Designing a minibinder for a bacterial zinc ribbon domain-containing protein

The chemical problem at this site was how to cover greasy side chains while accommodating the polar groups among them. The target, a bacterial zinc ribbon domain-containing protein, presented helices and loops in which phenylalanine, leucine and methionine lay beside histidines and charged residues. Facing it was a 64-residue binder made of two helices joined by a loop.

Target sequence: MGMSYEAICNDCGAKFTANEGGGFVFHLLHCDRCGAERAISFKEIGEPHLRYIKGLGVPYSGMTAEHDRHIQETYPGDPMDRDEYEAAVEQLCGQCECGGAYRFNAPPRCPECRSANLRKDPAARRICYD

Starting binder: NRRRLLRLRRGFLEVIDHAIWRAEELEKAGASSPEESLRLLAKVVVKARRYFRRQARREARRAQ

The predicted pose of the binder on its target:
Amino acid sequence: MGMSYEAICNDCGAKFTANEGGGFVFHLLHCDRCGAERAISFKEIGEPHLRYIKGLGVPYSGMTAEHDRHIQETYPGDPMDRDEYEAAVEQLCGQCECGGAYRFNAPPRCPECRSANLRKDPAARRICYD
Amino acid sequence: NRRRLLRLRRGFLEVIDHAIWRAEELEKAGASSPEESLRLLAKVVVKARRYFRRQARREARRAQ
Repeated sequence: MGMSYEAICNDCGAKFTANEGGGFVFHLLHCDRCGAERAISFKEIGEPHLRYIKGLGVPYSGMTAEHDRHIQETYPGDPMDRDEYEAAVEQLCGQCECGGAYRFNAPPRCPECRSANLRKDPAARRICYD
Repeated sequence: NRRRLLRLRRGFLEVIDHAIWRAEELEKAGASSPEESLRLLAKVVVKARRYFRRQARREARRAQ
């Protein structure tokens, strides 16, 4: 479950739409240098995603719970833990055009000055996305 | 709001596509049969429809 909101840069005053968090079928990463967004679908990740599901021991989501259990019981791939999985996904995302790396733990950044020092615009609505 | 409802429809279709992809990969790996895959896909479809219908109802109430 992800969120879209209007951000205001505390360093330069720029206003922009920021997104944080993935959806039901994708992860959202940010470049650790410029803040560029990279959405990567579980389908694009491929086998590592199934190996991660296998290693969870609980459903990935309520919506897919029966499928998740089936993967956990029958999929022949070796399970991945979270750290292994996130490293694999970060590697698959490749290098940002600016030279930075896409990371799960990187924050959104101002598109004008690249500052991570942001606040949410209190006058603007937030949008949850799936 | 039309734009929000279209976004929900897109999300629903993406979940179905994802479930199809999972079924295909499990069959390739010998971890599922076409019959088992149909059963599992049907369960995802029912749950996804329920979820996205609930979200659409929430959007309709917010518009009022």

Every structure and every verdict on binding here came from computation, with nothing measured. A script chose the mutations, and each variant was compared with the parent sequence, meaning the best binder up to that point.

1. Owing to Ala31→Arg/Ala48→Arg, the complex was predicted to weaken greatly. In the binder's loop, Ala31 had made backbone hydrogen bonds to target His70 and Thr74. Arginine reached target Pro76 but lost the bond to Thr74. On the second helix, Arg48 kept alanine's contact with target Met63 and added Phe24. Long, charged side chains may have fitted poorly where methyl groups had sat, though either mutation could have been responsible.

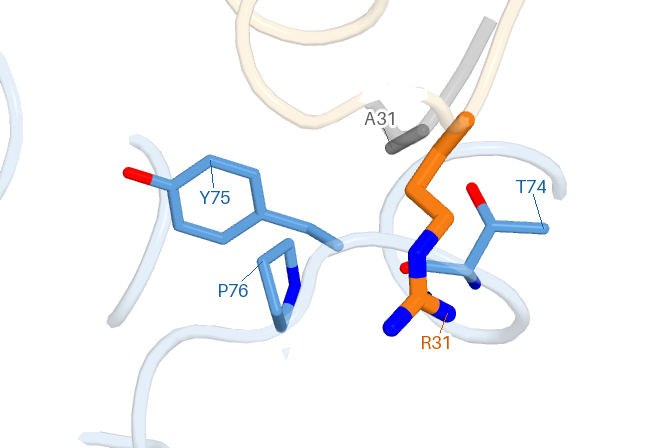
Binder Ala31→Arg beside target Thr74, Tyr75 and Pro76, with the old side chain gray, the new one orange and target residues blue. Each close-up shows one of several predicted models, with close polar atoms joined by dashes; the text follows the consensus of the predictions, so the two can differ.

2. Judged against the parent sequence, Trp21→Ser/Ala48→Tyr conferred greatly diminished predicted binding. On the binder's first helix, Trp21 had spread across target Phe42, Lys43, Gly46 and Leu50, whereas serine reached only Lys43. Tyr48 met target Phe24 and Met63. Losing the broad indole ring was a plausible cause, but the added bulk at position 48 could also have contributed.

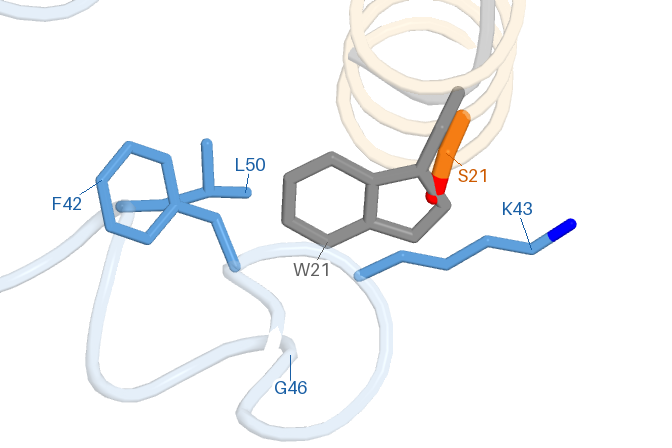
Binder Trp21→Ser with target Phe42, Lys43, Gly46 and Leu50.

3. Ala29→Ser/Ala31→Gln yielded what was modelled as a much looser binder. Near the end of the first helix, Ala29 had rested against target Tyr75 and Pro76, and serine retained only the proline contact. Gln31, like arginine before it, reached target Pro76 but lost the backbone hydrogen bond to Thr74, suggesting that this turn fitted best with small residues.

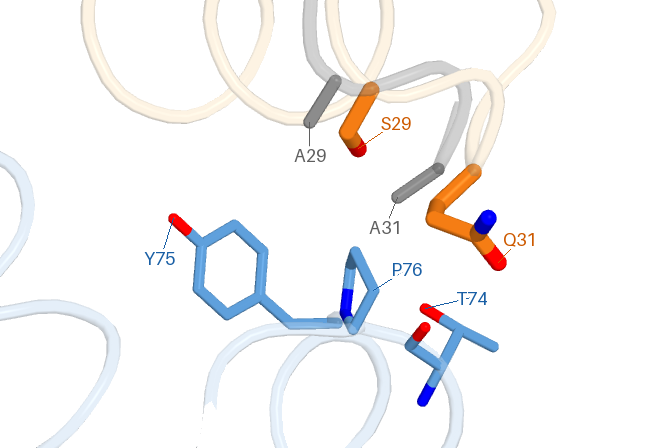
Binder Ala29→Ser/Ala31→Gln with target Thr74, Tyr75 and Pro76.

4. In the Arg22→Val/Ser32→Ala variant, predicted recognition of the target was better. Valine, on the first helix, gave up arginine's salt bridge to target Asp68 but stayed against His67 and Ile71. Loop residue 32 only grazed target His70, before and after. Nearby, binder Trp21 gained contact with target His49, and binder Leu26 with target His70. A compact side chain at position 22 may have let its neighbours settle, although neither mutation was tested alone. This variant became the parent sequence.

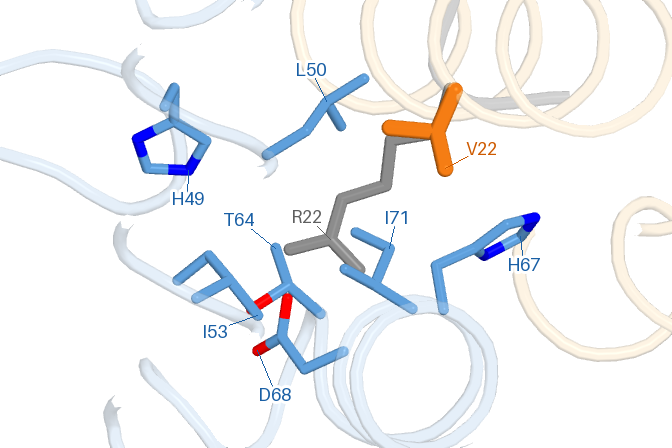
Binder Arg22→Val with target residues including His67, Asp68 and Ile71.

5. The binder was altered by Leu40→Phe/Leu41→Val, and its predicted grip stayed about as it was. On the second helix, Phe40 covered target Glu66, His67 and His70 just as leucine had, while Val41 lost a marginal contact with target His67. An aromatic ring seemed an adequate substitute at position 40, but the parent sequence was retained.

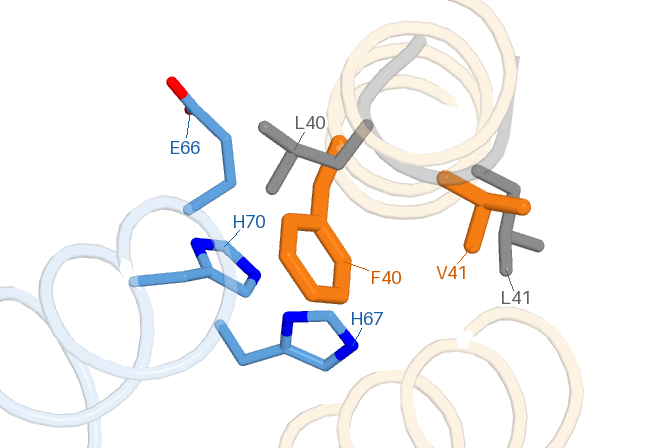
Binder Leu40→Phe/Leu41→Val with target Glu66, His67 and His70.

6. Val15→Leu/Leu41→His was flagged for a predicted loss of affinity. Val15, on the first helix, had touched target Phe24 and Met63, but leucine kept only Met63. His41 made no lasting contact with the target. Valine's shape may have suited this hydrophobic patch better, or histidine may have disturbed the binder's own packing.

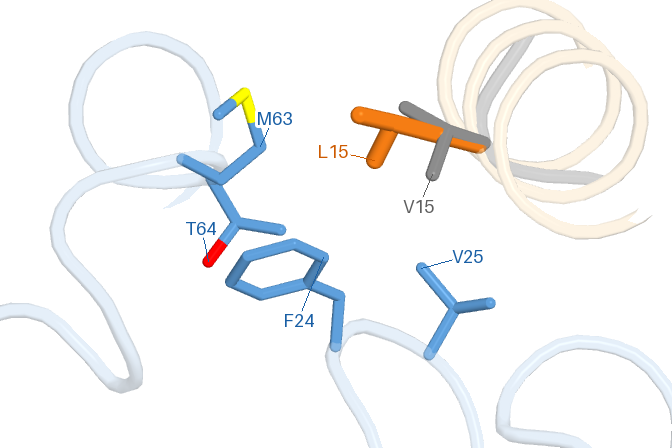
Binder Val15→Leu with target Phe24, Val25, Met63 and Thr64.

7. Owing to Trp21→Tyr/Lys47→Glu, the modelled complex weakened sharply. Tyrosine, though aromatic, kept only target Lys43 from the broad patch that tryptophan had covered. On the second helix, Glu47 stayed against target Met63 but lost lysine's salt bridge to Glu66 and its hydrogen bond to the Gly62 backbone. Both helices gave up contacts, so this variant alone could not assign the cost.

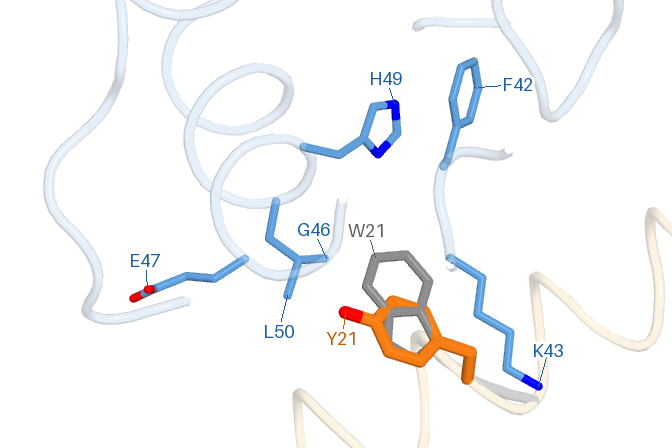
Binder Trp21→Tyr with target residues including Phe42, Lys43, His49 and Leu50.

8. Compared with the parent sequence, Leu8→Val/Leu40→Ile conferred essentially no change in computed binding. Leu8, early in the first helix, had merely brushed target Asp130, and valine had no steady partner. Ile40 preserved the contacts with target Glu66, His67 and His70, as might be expected of a leucine isomer. The backbone hydrogen bond between binder Ala31 and target His70 disappeared without evident cost. Neither mutation was kept.

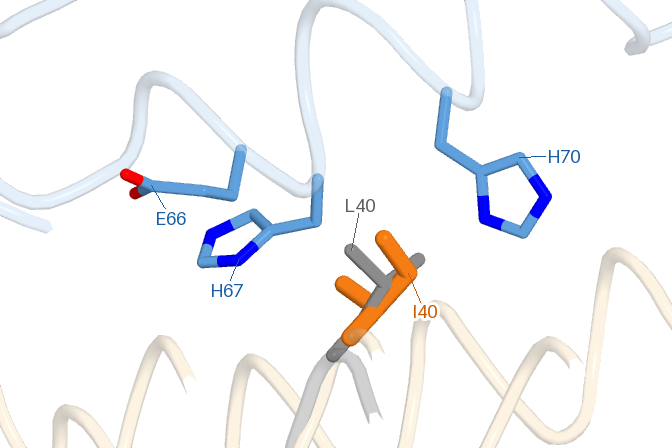
Binder Leu40→Ile with target Glu66, His67 and His70.

9. Ala19→Gln/Val22→Met, applied to the first helix, yielded a far looser binder in the prediction. Where alanine had hardly reached target His67, Gln19 hydrogen-bonded to it and touched Thr64. Met22 kept target Ile71 but exchanged His67 for Leu50 and Ile53. Meanwhile, binder Trp21 lost target Phe42 and His49. The longer side chains may have made their new contacts at the expense of the helix's overall fit.

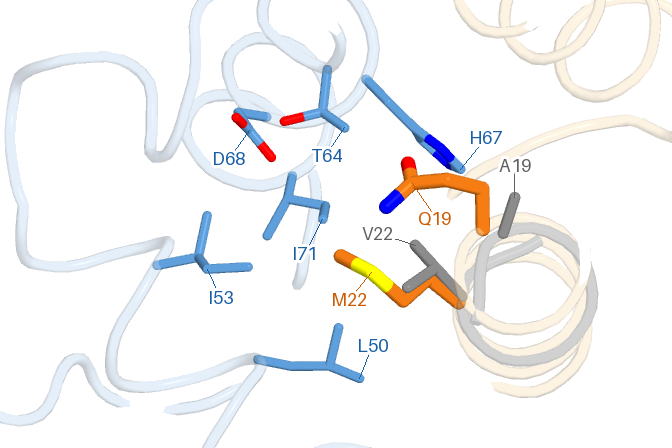
Binder Ala19→Gln/Val22→Met with target Leu50, Ile53, Thr64, His67, Asp68 and Ile71.

10. In the Lys47→Thr/Ala48→Glu variant, computed recognition was much poorer. Threonine lost lysine's bonds to target Gly62 and Glu66 and only skimmed Met63. Glu48 found no stable partner, where alanine had lain at the edge of target Met63. Reduced cover of that methionine, or an unpaired charge near it, could have explained the decline.

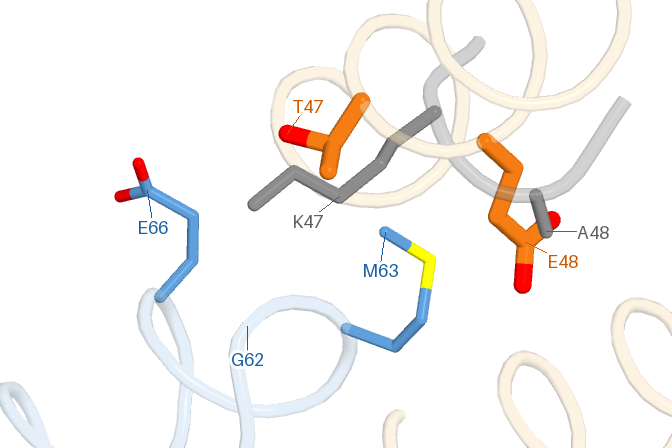
Binder Lys47→Thr/Ala48→Glu with target Gly62, Met63 and Glu66.

11. The binder was altered by His18→Val/Trp21→Val, and its modelled grip was thereby loosened. His18, on the first helix, had touched target Val25 and Phe42, but valine reached only Val25. Val21 retained just target Lys43, as serine and tyrosine had. Short branched side chains apparently could not span the surface that the rings had covered.

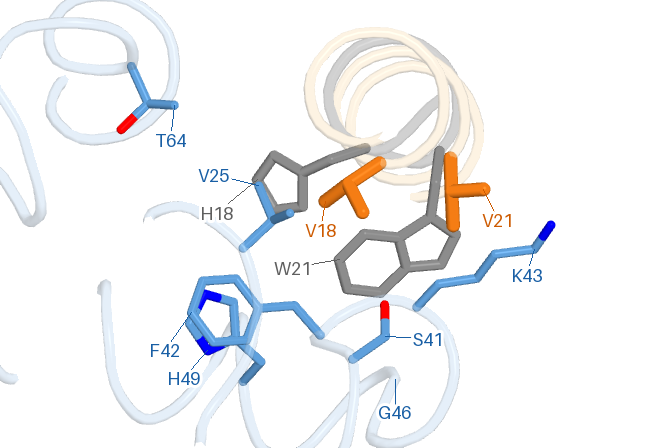
Binder His18→Val/Trp21→Val with target residues including Val25, Phe42, Lys43 and His49.

12. The flag on Leu40→Gln/Arg62→His was a large predicted loss of affinity. Gln40 lost leucine's contact with target His67 and only grazed Glu66 and His70. Near the binder's C terminus, His62 removed a positive charge from the vicinity of target Arg125, which would ordinarily relieve repulsion. The polar amide at position 40 was therefore the likelier cause, though it was not isolated.

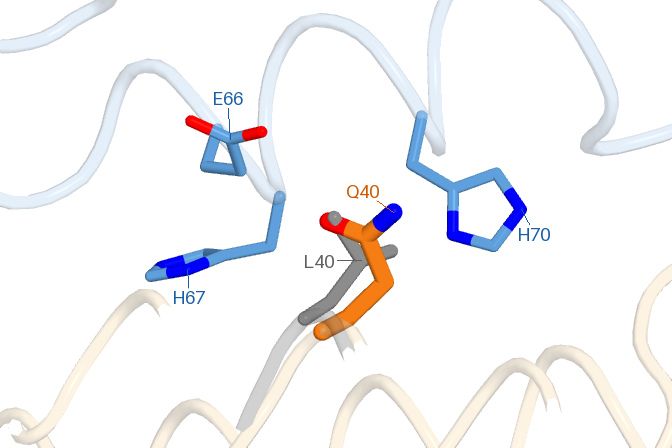
Binder Leu40→Gln with target Glu66, His67 and His70.

13. With Glu14→Arg/Leu40→Ala, the complex was predicted to hold much as before. Position 14, on the first helix, stayed at the fringe near target Val25 despite its charge reversal. Ala40 retained only target His67, and the salt bridge to target Glu66 passed from binder Lys47 to binder Lys43. Bulk at position 40 thus seemed dispensable, pointing to polarity as glutamine's drawback. The parent sequence stood.

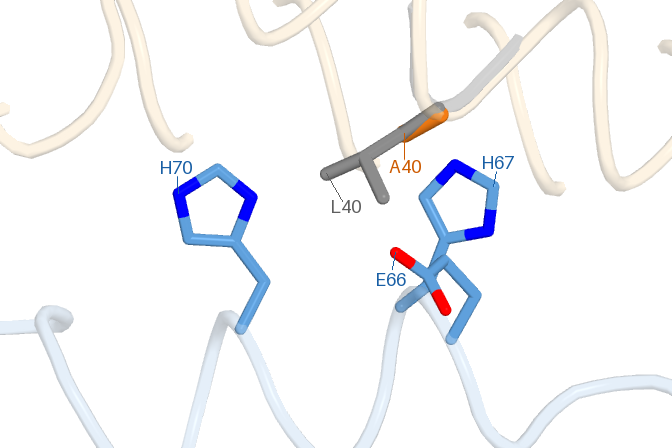
Binder Leu40→Ala with target Glu66, His67 and His70.

14. Judged against the parent sequence, Val22→Lys/Leu40→Ile made no appreciable difference to predicted binding. Lys22 kept target His67 and Ile71, added Leu50 and restored the salt bridge to Asp68, while Ile40 again matched leucine's contacts. The salt bridge may only have repaid the cost of drawing its charges out of water. These mutations were not carried forward.

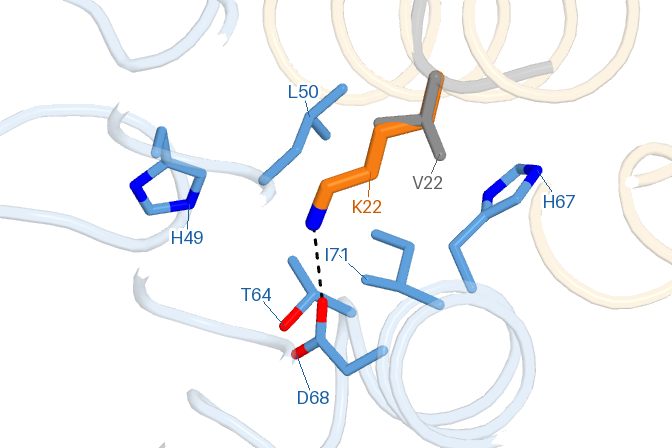
Binder Val22→Lys with target residues including Leu50, His67, Asp68 and Ile71.

15. Ala31→Val/Leu40→Phe yielded a binder expected to hold the target more loosely. Val31 touched target Thr74 and Pro76 but lost the backbone hydrogen bonds to His70 and Thr74. Phe40 kept leucine's partners and had been tolerated in variant 5. Suspicion therefore fell on the loop, where a larger residue again seemed to disturb the backbone's approach.

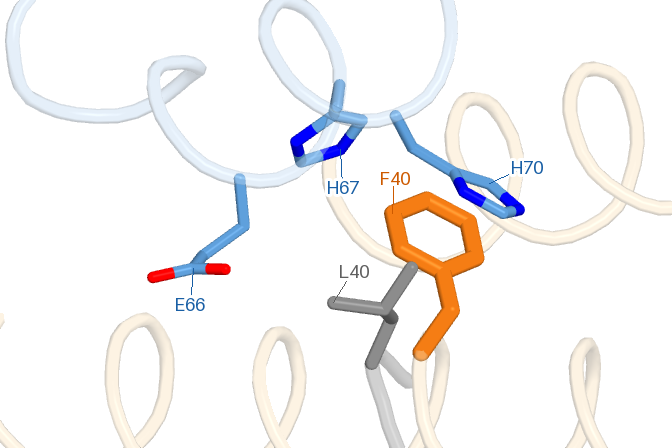
Binder Leu40→Phe with target Glu66, His67 and His70.

16. In the Glu14→Tyr/Leu26→Glu variant, modelled recognition remained about the same. Tyr14, like glutamate, scarcely reached target Val25. Farther along the first helix, Leu26 had lain against target His70, Ile71 and Tyr75. Glutamate stayed against His70 and hydrogen-bonded to it and to the Ile71 backbone, perhaps offsetting the lost hydrophobic contact. The parent sequence was unchanged.

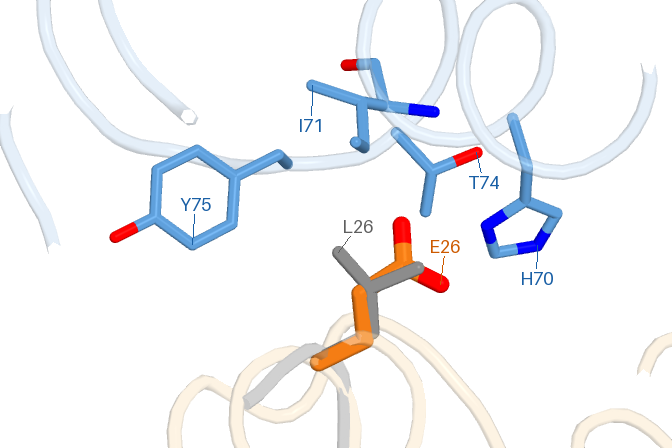
Binder Leu26→Glu with target His70, Ile71, Thr74 and Tyr75.

17. The binder was altered by Leu41→Ala/Arg62→Ala, which left its computed grip roughly as it was. Ala41 replaced a glancing contact with a backbone hydrogen bond to target His67, and Ala62 removed the like charge near target Arg125. Both looked helpful, so these contacts did not explain the lack of gain. The variant was set aside, but it suggested that losing binder Arg62 had not been the trouble in variant 12.

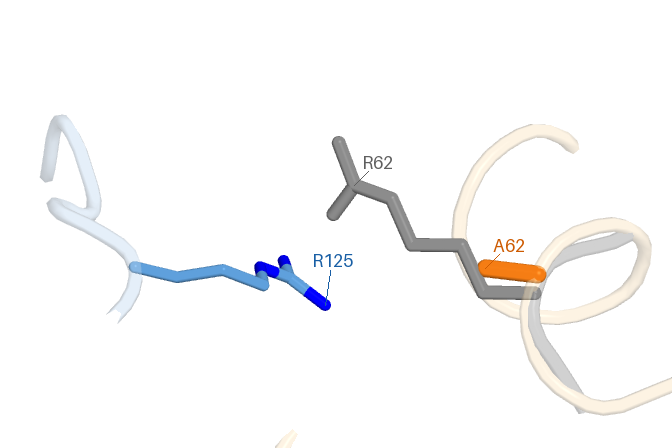
Binder Arg62→Ala with target Arg125.

18. Leu41→Phe/Lys47→Glu was flagged for a predicted gain in affinity. Phe41, like leucine, only brushed target His67. Glu47 kept target Met63 but lost the bonds to Gly62 and Glu66, so the mutated residues' own contacts did not account for the gain. Elsewhere, binder Glu36, Lys43 and Val44 gained contacts with target His70, Glu66 and Thr64, respectively, hinting that the second helix had resettled. Neither mutation could be credited alone, but the result made Trp21→Tyr the likelier culprit in variant 7. This variant became the parent sequence.

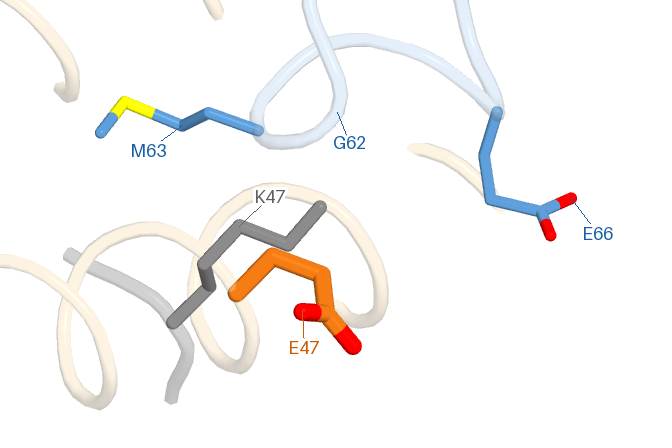
Binder Lys47→Glu with target Gly62, Met63 and Glu66.

19. With Glu25→Gln/Phe52→Tyr, the complex was predicted to stay about as strong as before. On the first helix, Gln25 lay against target Leu50 as glutamate had, suggesting that charge mattered little there. On the second, Tyr52 added a hydrogen bond to target Asp130 but lost phenylalanine's contact with Met63, possibly an even trade. Neither mutation was adopted.

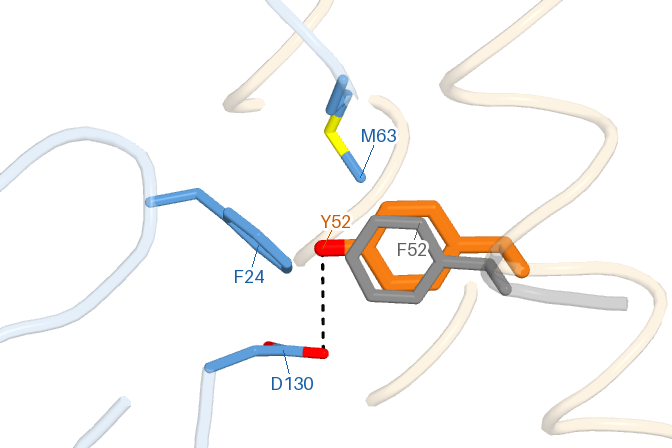
Binder Phe52→Tyr with target Phe24, Met63 and Asp130.

The best design overall was variant 18, carrying Arg22→Val/Ser32→Ala/Leu41→Phe/Lys47→Glu. It was predicted to bind better than the starting design, and its interface was modelled with confidence.

Final binder: NRRRLLRLRRGFLEVIDHAIWVAEELEKAGAASPEESLRLFAKVVVEARRYFRRQARREARRAQ

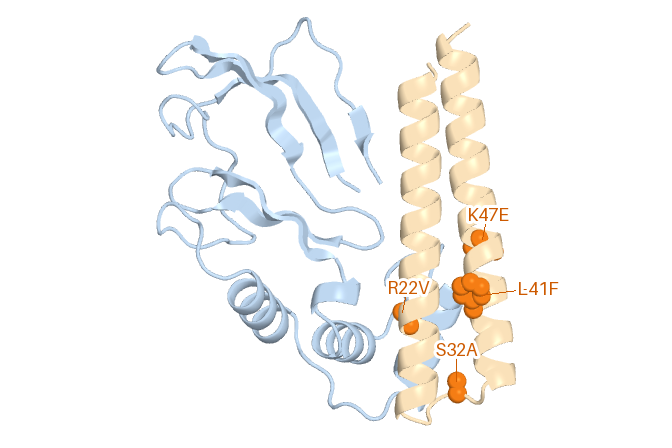
The whole final complex, with the target pale blue, the binder pale orange and the side chains that differ from the start as orange spheres.

On the binder's first helix, the predictions favored tryptophan at position 21, spread over target Phe42, Lys43, Gly46, His49 and Leu50. In the loop they favored alanine at 31, with its backbone hydrogen bond to target Thr74. Every replacement of either accompanied weaker predicted binding, although mutations always came in pairs. With less certainty, they favored keeping binder Val15 and a small Ala48 near target Met63, and binder His18 against target Val25 and Phe42. Binder Tyr51, against target Phe24, Met63 and Asp130, and binder Asp17, paired with target Lys43, also formed part of the interface but were never varied.

Along the target helix bearing His67 and His70, the predictions favored a nonpolar residue at binder position 40, from alanine to phenylalanine in size, and valine or lysine at 22. Val22 had entered together with Ala32, and Phe41 with Glu47, so the support was for those pairs. The predictions argued against smaller residues at 21, larger ones at 31 or 48, glutamine at 40, and lengthening 19 and 22 together. Overall they appeared to favor close fit over added charge pairing, since both predicted gains came in variants that gave up a salt bridge.